Designing a nanobody against a RelE/StbE family toxin

How can a binder cover exposed hydrophobic side chains while accommodating the charges around them? That is the problem at this site on an addiction module toxin of the RelE/StbE family, from the Terrabacteria group. Its strands and loops place tyrosine, isoleucine, leucine and tryptophan among many acidic residues and a few basic ones.

Target sequence: MDYKIEFSKKAKKQFKSLPKLFQERLAPQINALASNPRPRGSIQLSGVEEDVYRIRVGDYRIVYEIYDKILLVWIIEMGHRREVYRKK

Starting nanobody: QVQLQESGGGLVQAGGSLRLSCAASGRTDSIRMMAWFRQTPGKEREFVAAIIRYAESTLYADSVKGRLTISRGNAKNTVSLQMNVLKPDDTAVYYCAAETWEEPNTIGYWGQGTQVTVSS

The predicted pose of the binder on its target:
């Protein structure tokens, strides 16, 4: 049973701003979250009240939420290392 | 605490339409997702459609794509389910559901359900 992948407005803009080579590197890793939203190496961010996860692809990280009961992965944002996850 | 109230169920002939509504009250700013589930006797509740409050993204079960549309209602904290081209297989009790930021990945709030009956 596969999760659907949806992007926030911010994440869509961030992805489209990447050079195509990086889009081609990131897309397969994002799409793999559909079959395994908590892959080995994913991290649930500590100290955050919300259920937020992070994966790394090279020097980039992708921050997302998981909605298990509706099978949805919601991509919050992505960025180069040293980017700070938006706190809420 | 969040309270959910469904409305709009009823009896309709196959091919017809109904519009369900769900109004949320209480601590509605804590809601991260609202959804519709349905249940037939002897079966578990099955997912139908969802809307993510914050980002206005929508999601549908494959069995209802193209026929059912979830949207925000006119009133704040209301969602609607427009149901078109109804089939006898759509007969079920439809429940509104919500998840909150405090208890993610657990549907903590359910409405009482509204019956939809589709006759041939």
């Amino acid at each position: 049973m596969d999760y659907k992948i949806e992007f926030s407005k911010k994440a869509k803009k961030q992805f489209k701003s990447l050079p195509k080579l990086f889009q081609e590197r990131l897309a397969p890793q994002i799409n793999a979250l559909a079959s395994n939203p908590r892959p080995r190496g994913s991290i649930q961010l500590s100290g955050v009240e919300e259920d937020v996860y992070r994966i790394r692809v090279g020097d980039y990280r992708i921050v997302y939420e998981i909605y298990d009961k509706i099978l949805l992965v919601w991509i919050i944002e992505m960025g180069h290392r040293r980017e700070v996850y938006r706190k809420k | 605490q969040v309270q959910l109230q469904e409305s709009g169920g009823g009896l309709v002939q196959a091919g017809g339409s109904l519009r369900l509504s769900c109004a949320a009250s209480g601590r509605t700013d804590s809601i991260r997702m609202m959804a519709w589930f349905r249940q037939t006797p002897g079966k578990e509740r099955e997912f139908v459609a969802a809307i993510i409050r914050y980002a206005e993204s929508t999601l549908y079960a494959d069995s209802v794509k193209g026929r059912l549309t979830i949207s925000r209602g006119n009133a704040k904290n209301t969602v609607s389910l427009q149901m078109n081209v109804l089939k006898p297989d759509d007969t079920a009790v439809y429940y509104c559901a919500a998840e909150t930021w405090e208890e993610p990945n657990t549907i903590g709030y359910w409405g009482q359900g509204t019956q939809v009956t589709v006759s041939s």

All structures and binding effects here come from computation rather than experiment. Numbering is sequential along each chain, not an antibody scheme. Each round mutates the current lead, the best nanobody so far.

1. What does p.Asn105Asp do? In CDR3, Asn105 hydrogen-bonds to target Asp51 and the backbone of Ile66 and Asp68. Prediction: affinity is much lower, and the starting design stays. No reliable binding arrangement emerges. Aspartate probably fails because it cannot donate the amide's hydrogen bonds and brings negative charge between two target acids.

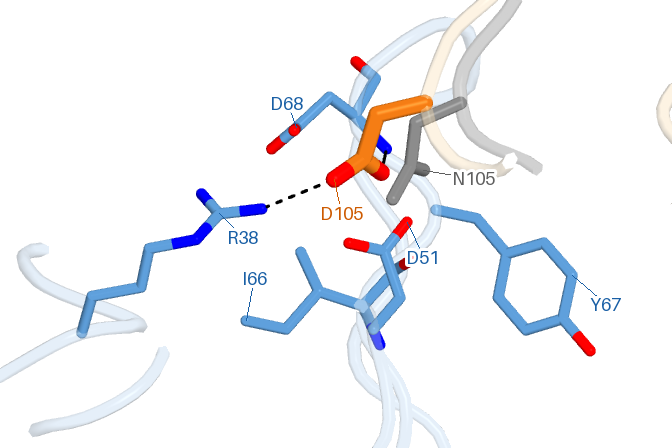
Mutation p.Asn105Asp, with the old side chain gray, the new one orange and target residues, including Asp51, Ile66 and Asp68, blue. In every panel, a dashed line is a polar contact in that particular model; a bond that most other predictions lack is treated as absent in the text.

2. How does p.Arg32Val fare? Arg32 in CDR1 lies against target Tyr67 and hydrogen-bonds to the Ile66 backbone. Prediction: the modelled interaction gets far weaker, so arginine stays. The variant cannot be placed with confidence. Valine presumably lacks both the reach and the hydrogen-bond donor needed here.

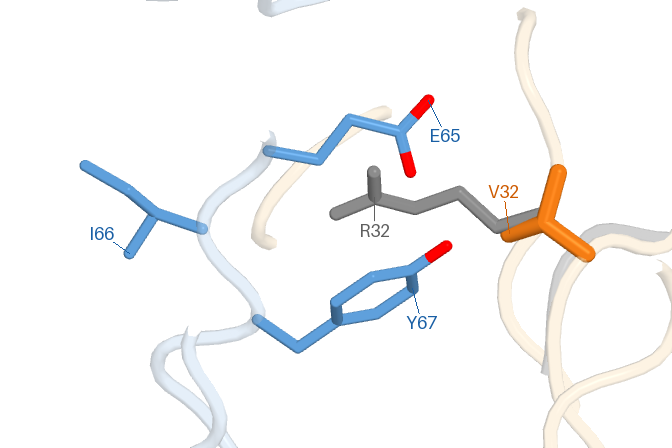
Mutation p.Arg32Val, overlaid on the earlier pose, with target Glu65, Ile66 and Tyr67.

3. What follows from p.Ile52Leu? Ile52 in CDR2 touches target Tyr67, Leu72 and Trp74. Prediction: the variant ranks lower and is dropped. Its position on the target is uncertain. Both side chains are hydrophobic and equal in size, so branching may matter in these surroundings.

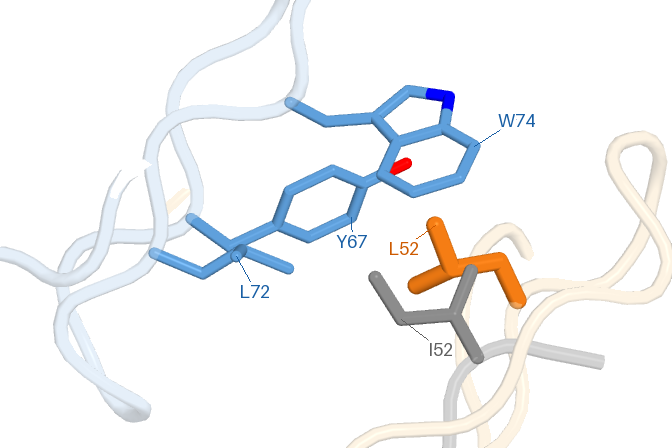
Mutation p.Ile52Leu with target Tyr67, Leu72 and Trp74.

4. What about p.Arg32Pro + p.Tyr54Pro + p.Leu59Ile + p.Ile107Val? Arg32 engages target Ile66 and Tyr67, while Tyr54 in CDR2 has no steady partner. Leu59 in CDR2 meets target Lys4, Ile70 and Leu72, and Ile107 in CDR3 meets target Lys69. Prediction: the set is severely damaging and is discarded. No dependable complex forms in the model. Losing Arg32 could suffice, though the prolines may also distort the loops.

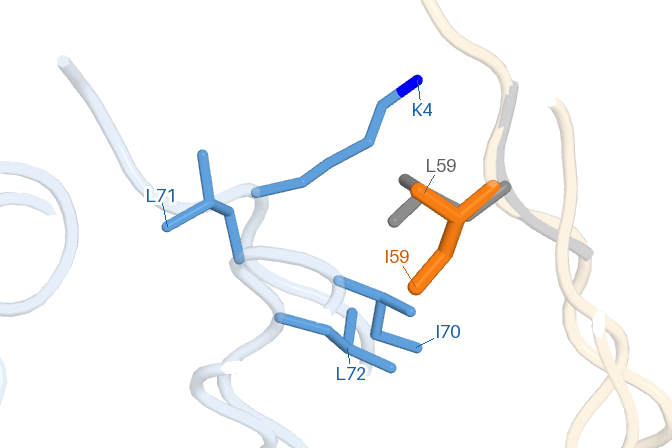
Mutation p.Leu59Ile, overlaid on the earlier pose, with target Lys4, Ile70 and Leu72.

5. What happens with p.Tyr54Arg, where the tyrosine makes no lasting target contact? Prediction: affinity is higher, and this becomes the current lead. Arg54 finds no steady partner either, so contacts do not explain the gain. Longer-range attraction to the acidic site is one possibility.

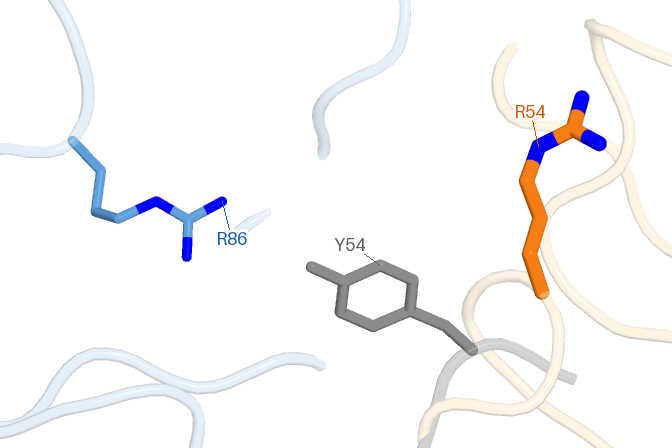
Mutation p.Tyr54Arg with target Arg86.

6. How does p.Ser57Tyr + p.Pro104Ala + p.Ile107Phe compare? Ser57 in CDR2 touches target Trp74, and in CDR3, Pro104 and Ile107 touch target Asp51 and Lys69, respectively. Prediction: it ranks far lower and is set aside. Tyr57 spreads across target Glu6, Leu72 and Trp74, the other two positions keep their partners, and binder Arg54 gains a salt bridge to target Glu65. Binder Phe37 and Leu59 lose target Ile70 and Leu72, respectively. That lost packing or a looser CDR3 might be responsible, but no mutation is isolated.

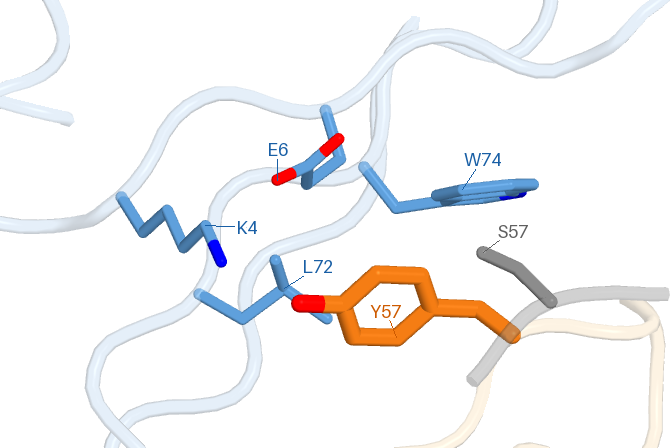
Mutation p.Ser57Tyr with target Glu6, Leu72 and Trp74.

7. What is the effect of p.Leu59Glu, replacing a leucine that rests on target Lys4, Ile70 and Leu72? Prediction: the modelled interaction gets stronger, and Glu59 joins Arg54 in the current lead. Glutamate still touches target Ile70 and Leu72 but approaches the like-charged Glu6, while binder Phe37 loses target Ile70. These contacts leave the improvement unexplained.

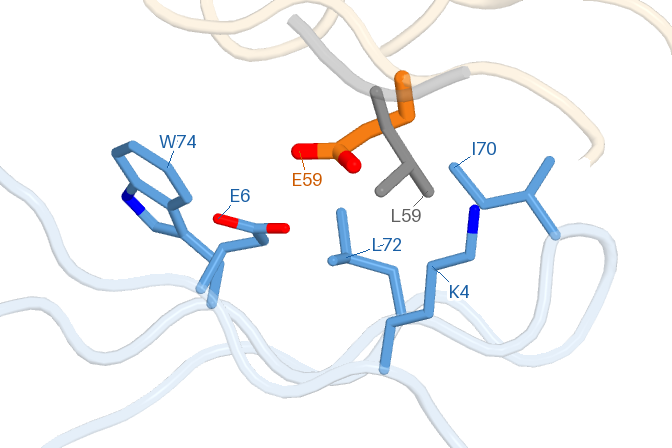
Mutation p.Leu59Glu with target Lys4, Glu6, Ile70 and Leu72.

8. What does p.Ile52Leu do in this background, where Ile52 contacts target Tyr67 and Leu72? Prediction: the variant is expected to be a much weaker binder, so isoleucine remains. Leucine adds contact with target Trp74, and binder Arg54 forms a salt bridge with target Glu50. Neither accounts for the loss, although leucine's shape may again fit poorly among its neighbours.

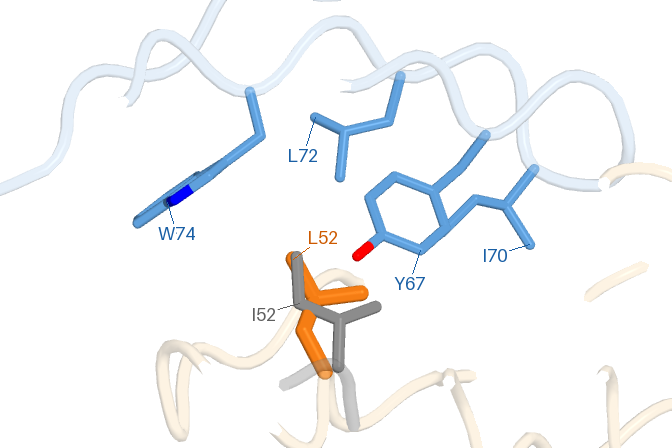
Mutation p.Ile52Leu with target Tyr67, Ile70, Leu72 and Trp74.

9. And p.Ile52Leu + p.Ser57Phe + p.Ile107Leu? Ile52 sits on target Tyr67 and Leu72, Ser57 on target Trp74, and Ile107 on target Lys69. Prediction: the combination is tolerated, ranking about level, and the current lead stands. Leu52 touches target Tyr67 and Trp74, Phe57 covers target Glu6, Leu72 and Trp74, and Leu107 keeps its partner. Binder Arg32 gains a salt bridge to target Asp51, while binder Glu59 loses its packing. Gains and losses may cancel.

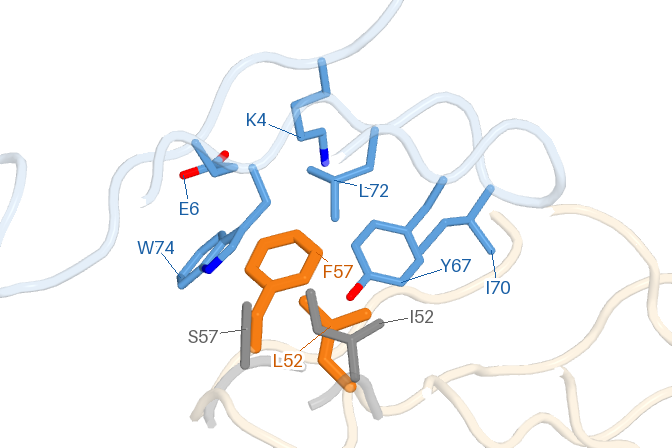
Mutations p.Ile52Leu + p.Ser57Phe with target Glu6, Tyr67, Leu72 and Trp74.

10. What comes of p.Ile52Leu + p.Ser57Phe + p.Glu59Leu? Ile52 and Ser57 start with the same contacts, and Glu59 touches target Ile70 and Leu72 near Glu6. Prediction: affinity is higher, and all three mutations are carried forward. Leu52 meets target Tyr67, Leu72 and Trp74, Phe57 meets target Glu6, Leu72 and Trp74, and the restored Leu59 meets target Lys4 and Ile70. Binder Arg32 again pairs with target Asp51. Since Leu52 alone ranks lower, these residues probably work together as one hydrophobic surface.

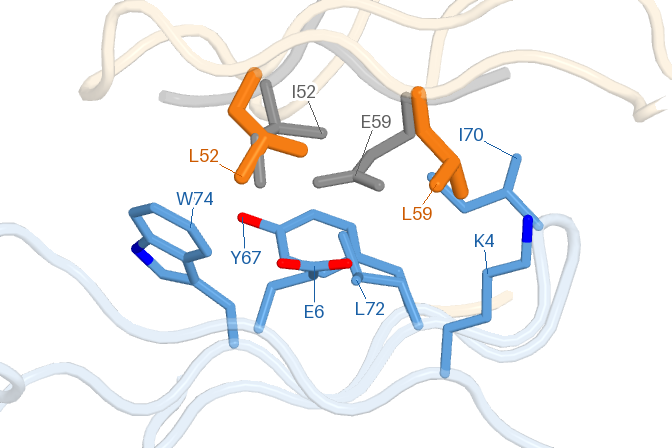
Mutations p.Ile52Leu + p.Glu59Leu with target Lys4, Tyr67, Ile70, Leu72 and Trp74.

11. How does p.Asp29Tyr + p.Arg32Asp + p.Ile107Tyr fare? Asp29 in CDR1 lies near target Glu49, Arg32 engages target Asp51, Ile66 and Tyr67, and Ile107 touches target Lys69. Prediction: it ranks far lower and is not kept. The model finds no convincing placement. Reversing the charge beside target Asp51 is a likely cause, though the tyrosines may contribute.

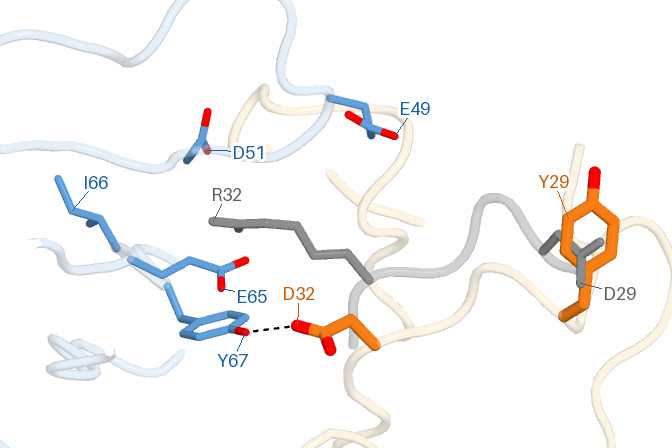
Mutations p.Asp29Tyr + p.Arg32Asp with target Glu49, Asp51, Ile66 and Tyr67.

12. What does p.Asn105Ser change? Asn105 rests against target Asp68 and hydrogen-bonds to the backbone there and at Ile66. Prediction: the modelled interaction gets much weaker, so asparagine stays. Serine holds no steady contact, and binder Arg54 stops packing against target Glu49. Serine is probably too short, which with round 1 suggests that both reach and a donor are needed.

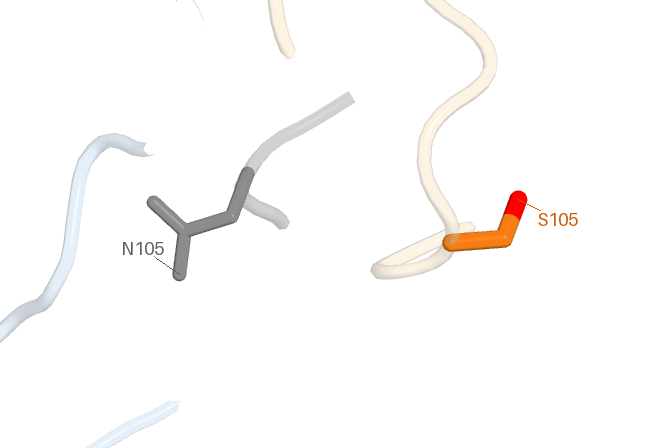
Mutation p.Asn105Ser, with the old binder overlaid on the new pose and no target residue close enough to draw.

13. What happens with p.Trp101Asn? Trp101 in CDR3 spans target Glu49, Glu50, Asp51 and Glu65. Prediction: the mutation is highly damaging and is dropped. Asn101 reaches only target Glu50. Binder Arg54 and Asn105 lose their bonds to the target backbone at Glu49 and Ile66, though Asn105 gains one to target Asp51. The broad indole ring likely both covers this patch and steadies nearby contacts.

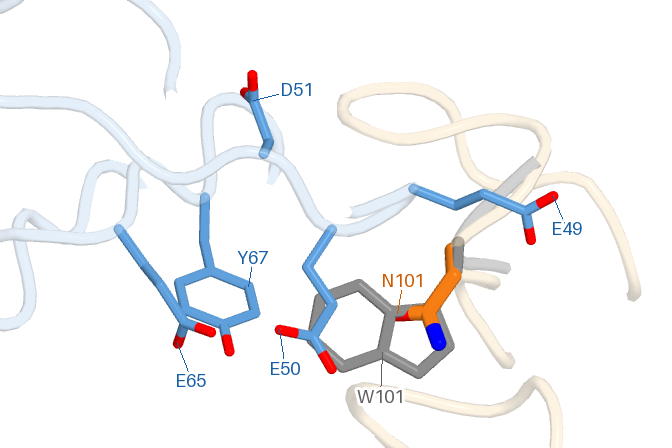
Mutation p.Trp101Asn with target Glu49, Glu50, Asp51 and Glu65.

14. What about p.Arg54Thr? In the current lead, Arg54 lies against target Glu49 and hydrogen-bonds to its backbone. Prediction: affinity is far lower, and arginine is retained. Threonine has no lasting partner. Binder Glu56 picks up target Ser8, Lys9 and Trp74, but binder Ala55 loses target Trp74 and binder Asn105 loses its bond to target Ile66. Arginine's length and charge may suit this acidic edge better than threonine or the original tyrosine.

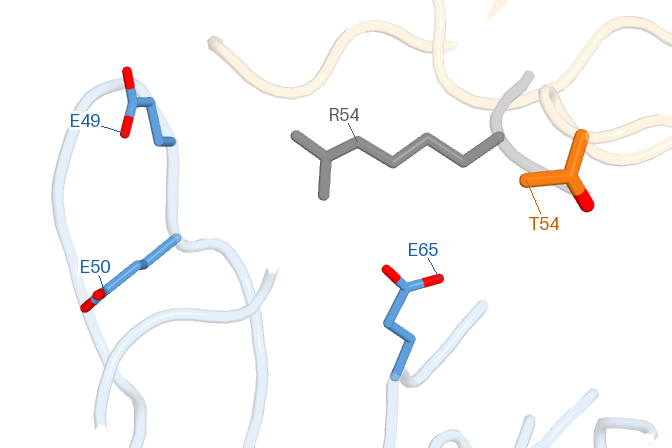
Mutation p.Arg54Thr with target Glu49, Glu50 and Glu65.

15. How does p.Asp29Ser + p.Arg53Trp + p.Glu103His + p.Thr106Val compare? Asp29 sits near target Glu49, and Thr106 in CDR3 grazes target Lys69. Arg53 in CDR2 and Glu103 in CDR3 have no steady partners. Prediction: the variant is expected to be a stronger binder and becomes the current lead. Ser29 only brushes target Glu49, the other three make no lasting contact, and binder Leu59 regains target Leu72. Removing two acids may ease repulsion, but no single mutation can take the credit.

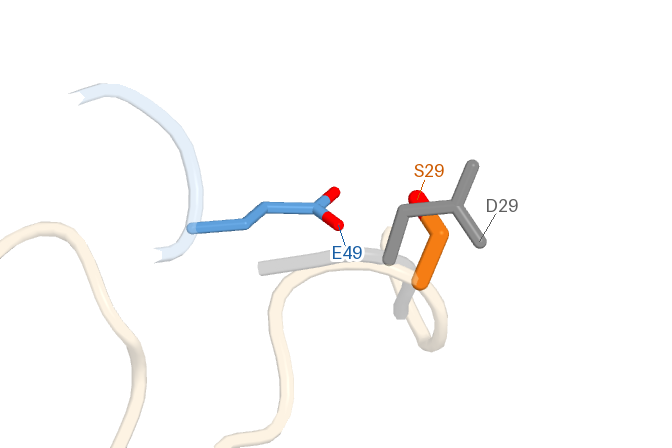
Mutation p.Asp29Ser with target Glu49.

16. What follows from p.Ser29Tyr + p.Phe57Asp + p.Asn105Asp + p.Ile107Asn? Ser29 skims target Glu49, Phe57 covers target Glu6, Leu72 and Trp74, Asn105 bonds to the target backbone, and Ile107 touches target Lys69. Prediction: the set ranks far lower and is discarded. Its binding geometry is unresolved. Adding two acids at an acidic site while removing hydrophobic packing is a plausible cause.

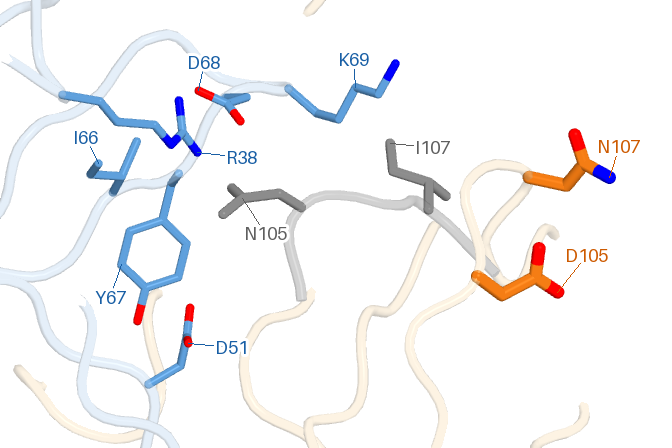
Mutations p.Asn105Asp + p.Ile107Asn, overlaid on the earlier pose, with target Asp51, Ile66, Asp68 and Lys69.

17. What does p.Ser29Asp + p.Arg54Thr + p.Asn105Asp do? Ser29 lightly touches target Glu49, Arg54 bonds to that residue's backbone, and Asn105 to the backbone of target Ile66 and Asp68. Prediction: the modelled interaction gets far weaker, and the current lead holds. Asp29 and Thr54 lack steady contacts, and Asp105 faces the like charge of target Asp68. Among other shifts, binder Phe57, Tyr60 and Ile107 lose target Leu72, Lys4 and Lys69, respectively. The mutations at 54 and 105 each rank far lower alone, so both probably contribute.

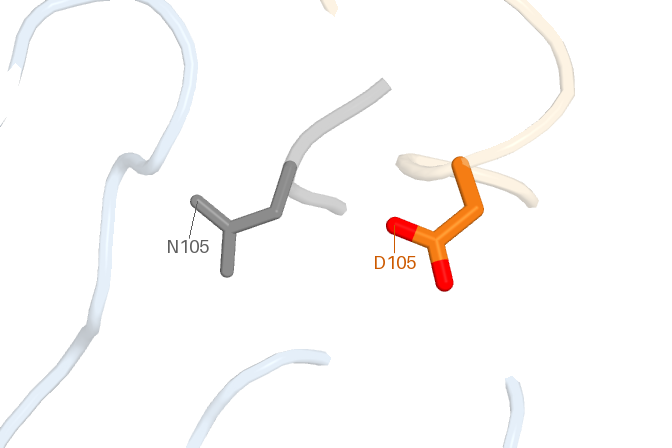
Mutation p.Asn105Asp, with the old binder overlaid on the new pose and no target residue near enough to show.

The best design is the one from round 15. It carries p.Asp29Ser + p.Ile52Leu + p.Arg53Trp + p.Tyr54Arg + p.Ser57Phe + p.Glu103His + p.Thr106Val, ranks far higher than the start and has a confidently predicted interface.

Final nanobody: QVQLQESGGGLVQAGGSLRLSCAASGRTSSIRMMAWFRQTPGKEREFVAAILWRAEFTLYADSVKGRLTISRGNAKNTVSLQMNVLKPDDTAVYYCAAETWEHPNVIGYWGQGTQVTVSS

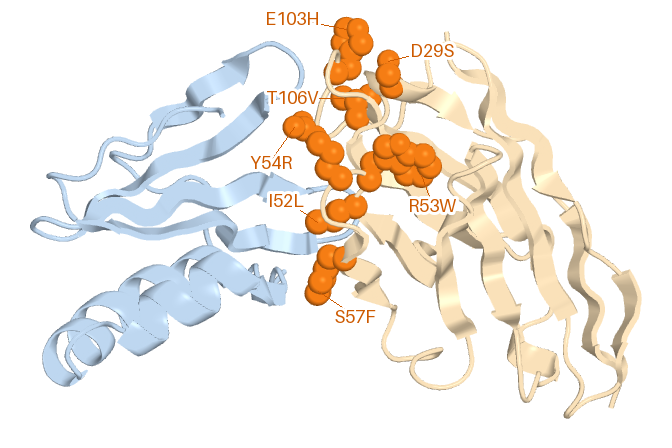
The whole final complex, with the target pale blue, the binder pale orange and side chains that differ from the start as orange spheres.

Against this target, the predictions favor a hydrophobic cover over Tyr67, Ile70, Leu72 and Trp74, supplied by binder Met33, Phe47, Ala50, Leu52, Ala55, Phe57 and Leu59. Context matters: Leu52 is favored alongside Phe57 and Leu59 but not alone, and position 59 also accepts glutamate in an earlier background.

Around that patch, they favor side chains that donate hydrogen bonds to the target backbone: binder Arg32 to Ile66, Arg54 to Glu49, and Asn105 to Ile66 and Asp68. They also favor the broad ring of binder Trp101 across target Glu49, Glu50 and Asp51. Binder Ile107 against target Lys69, and framework Tyr60 and Asp62 at target Lys4, add contacts whose separate value is untested. The changes to avoid, by these predictions, are shorter side chains at binder positions 32, 54, 101 and 105, and new negative charge facing target Asp51 and Asp68.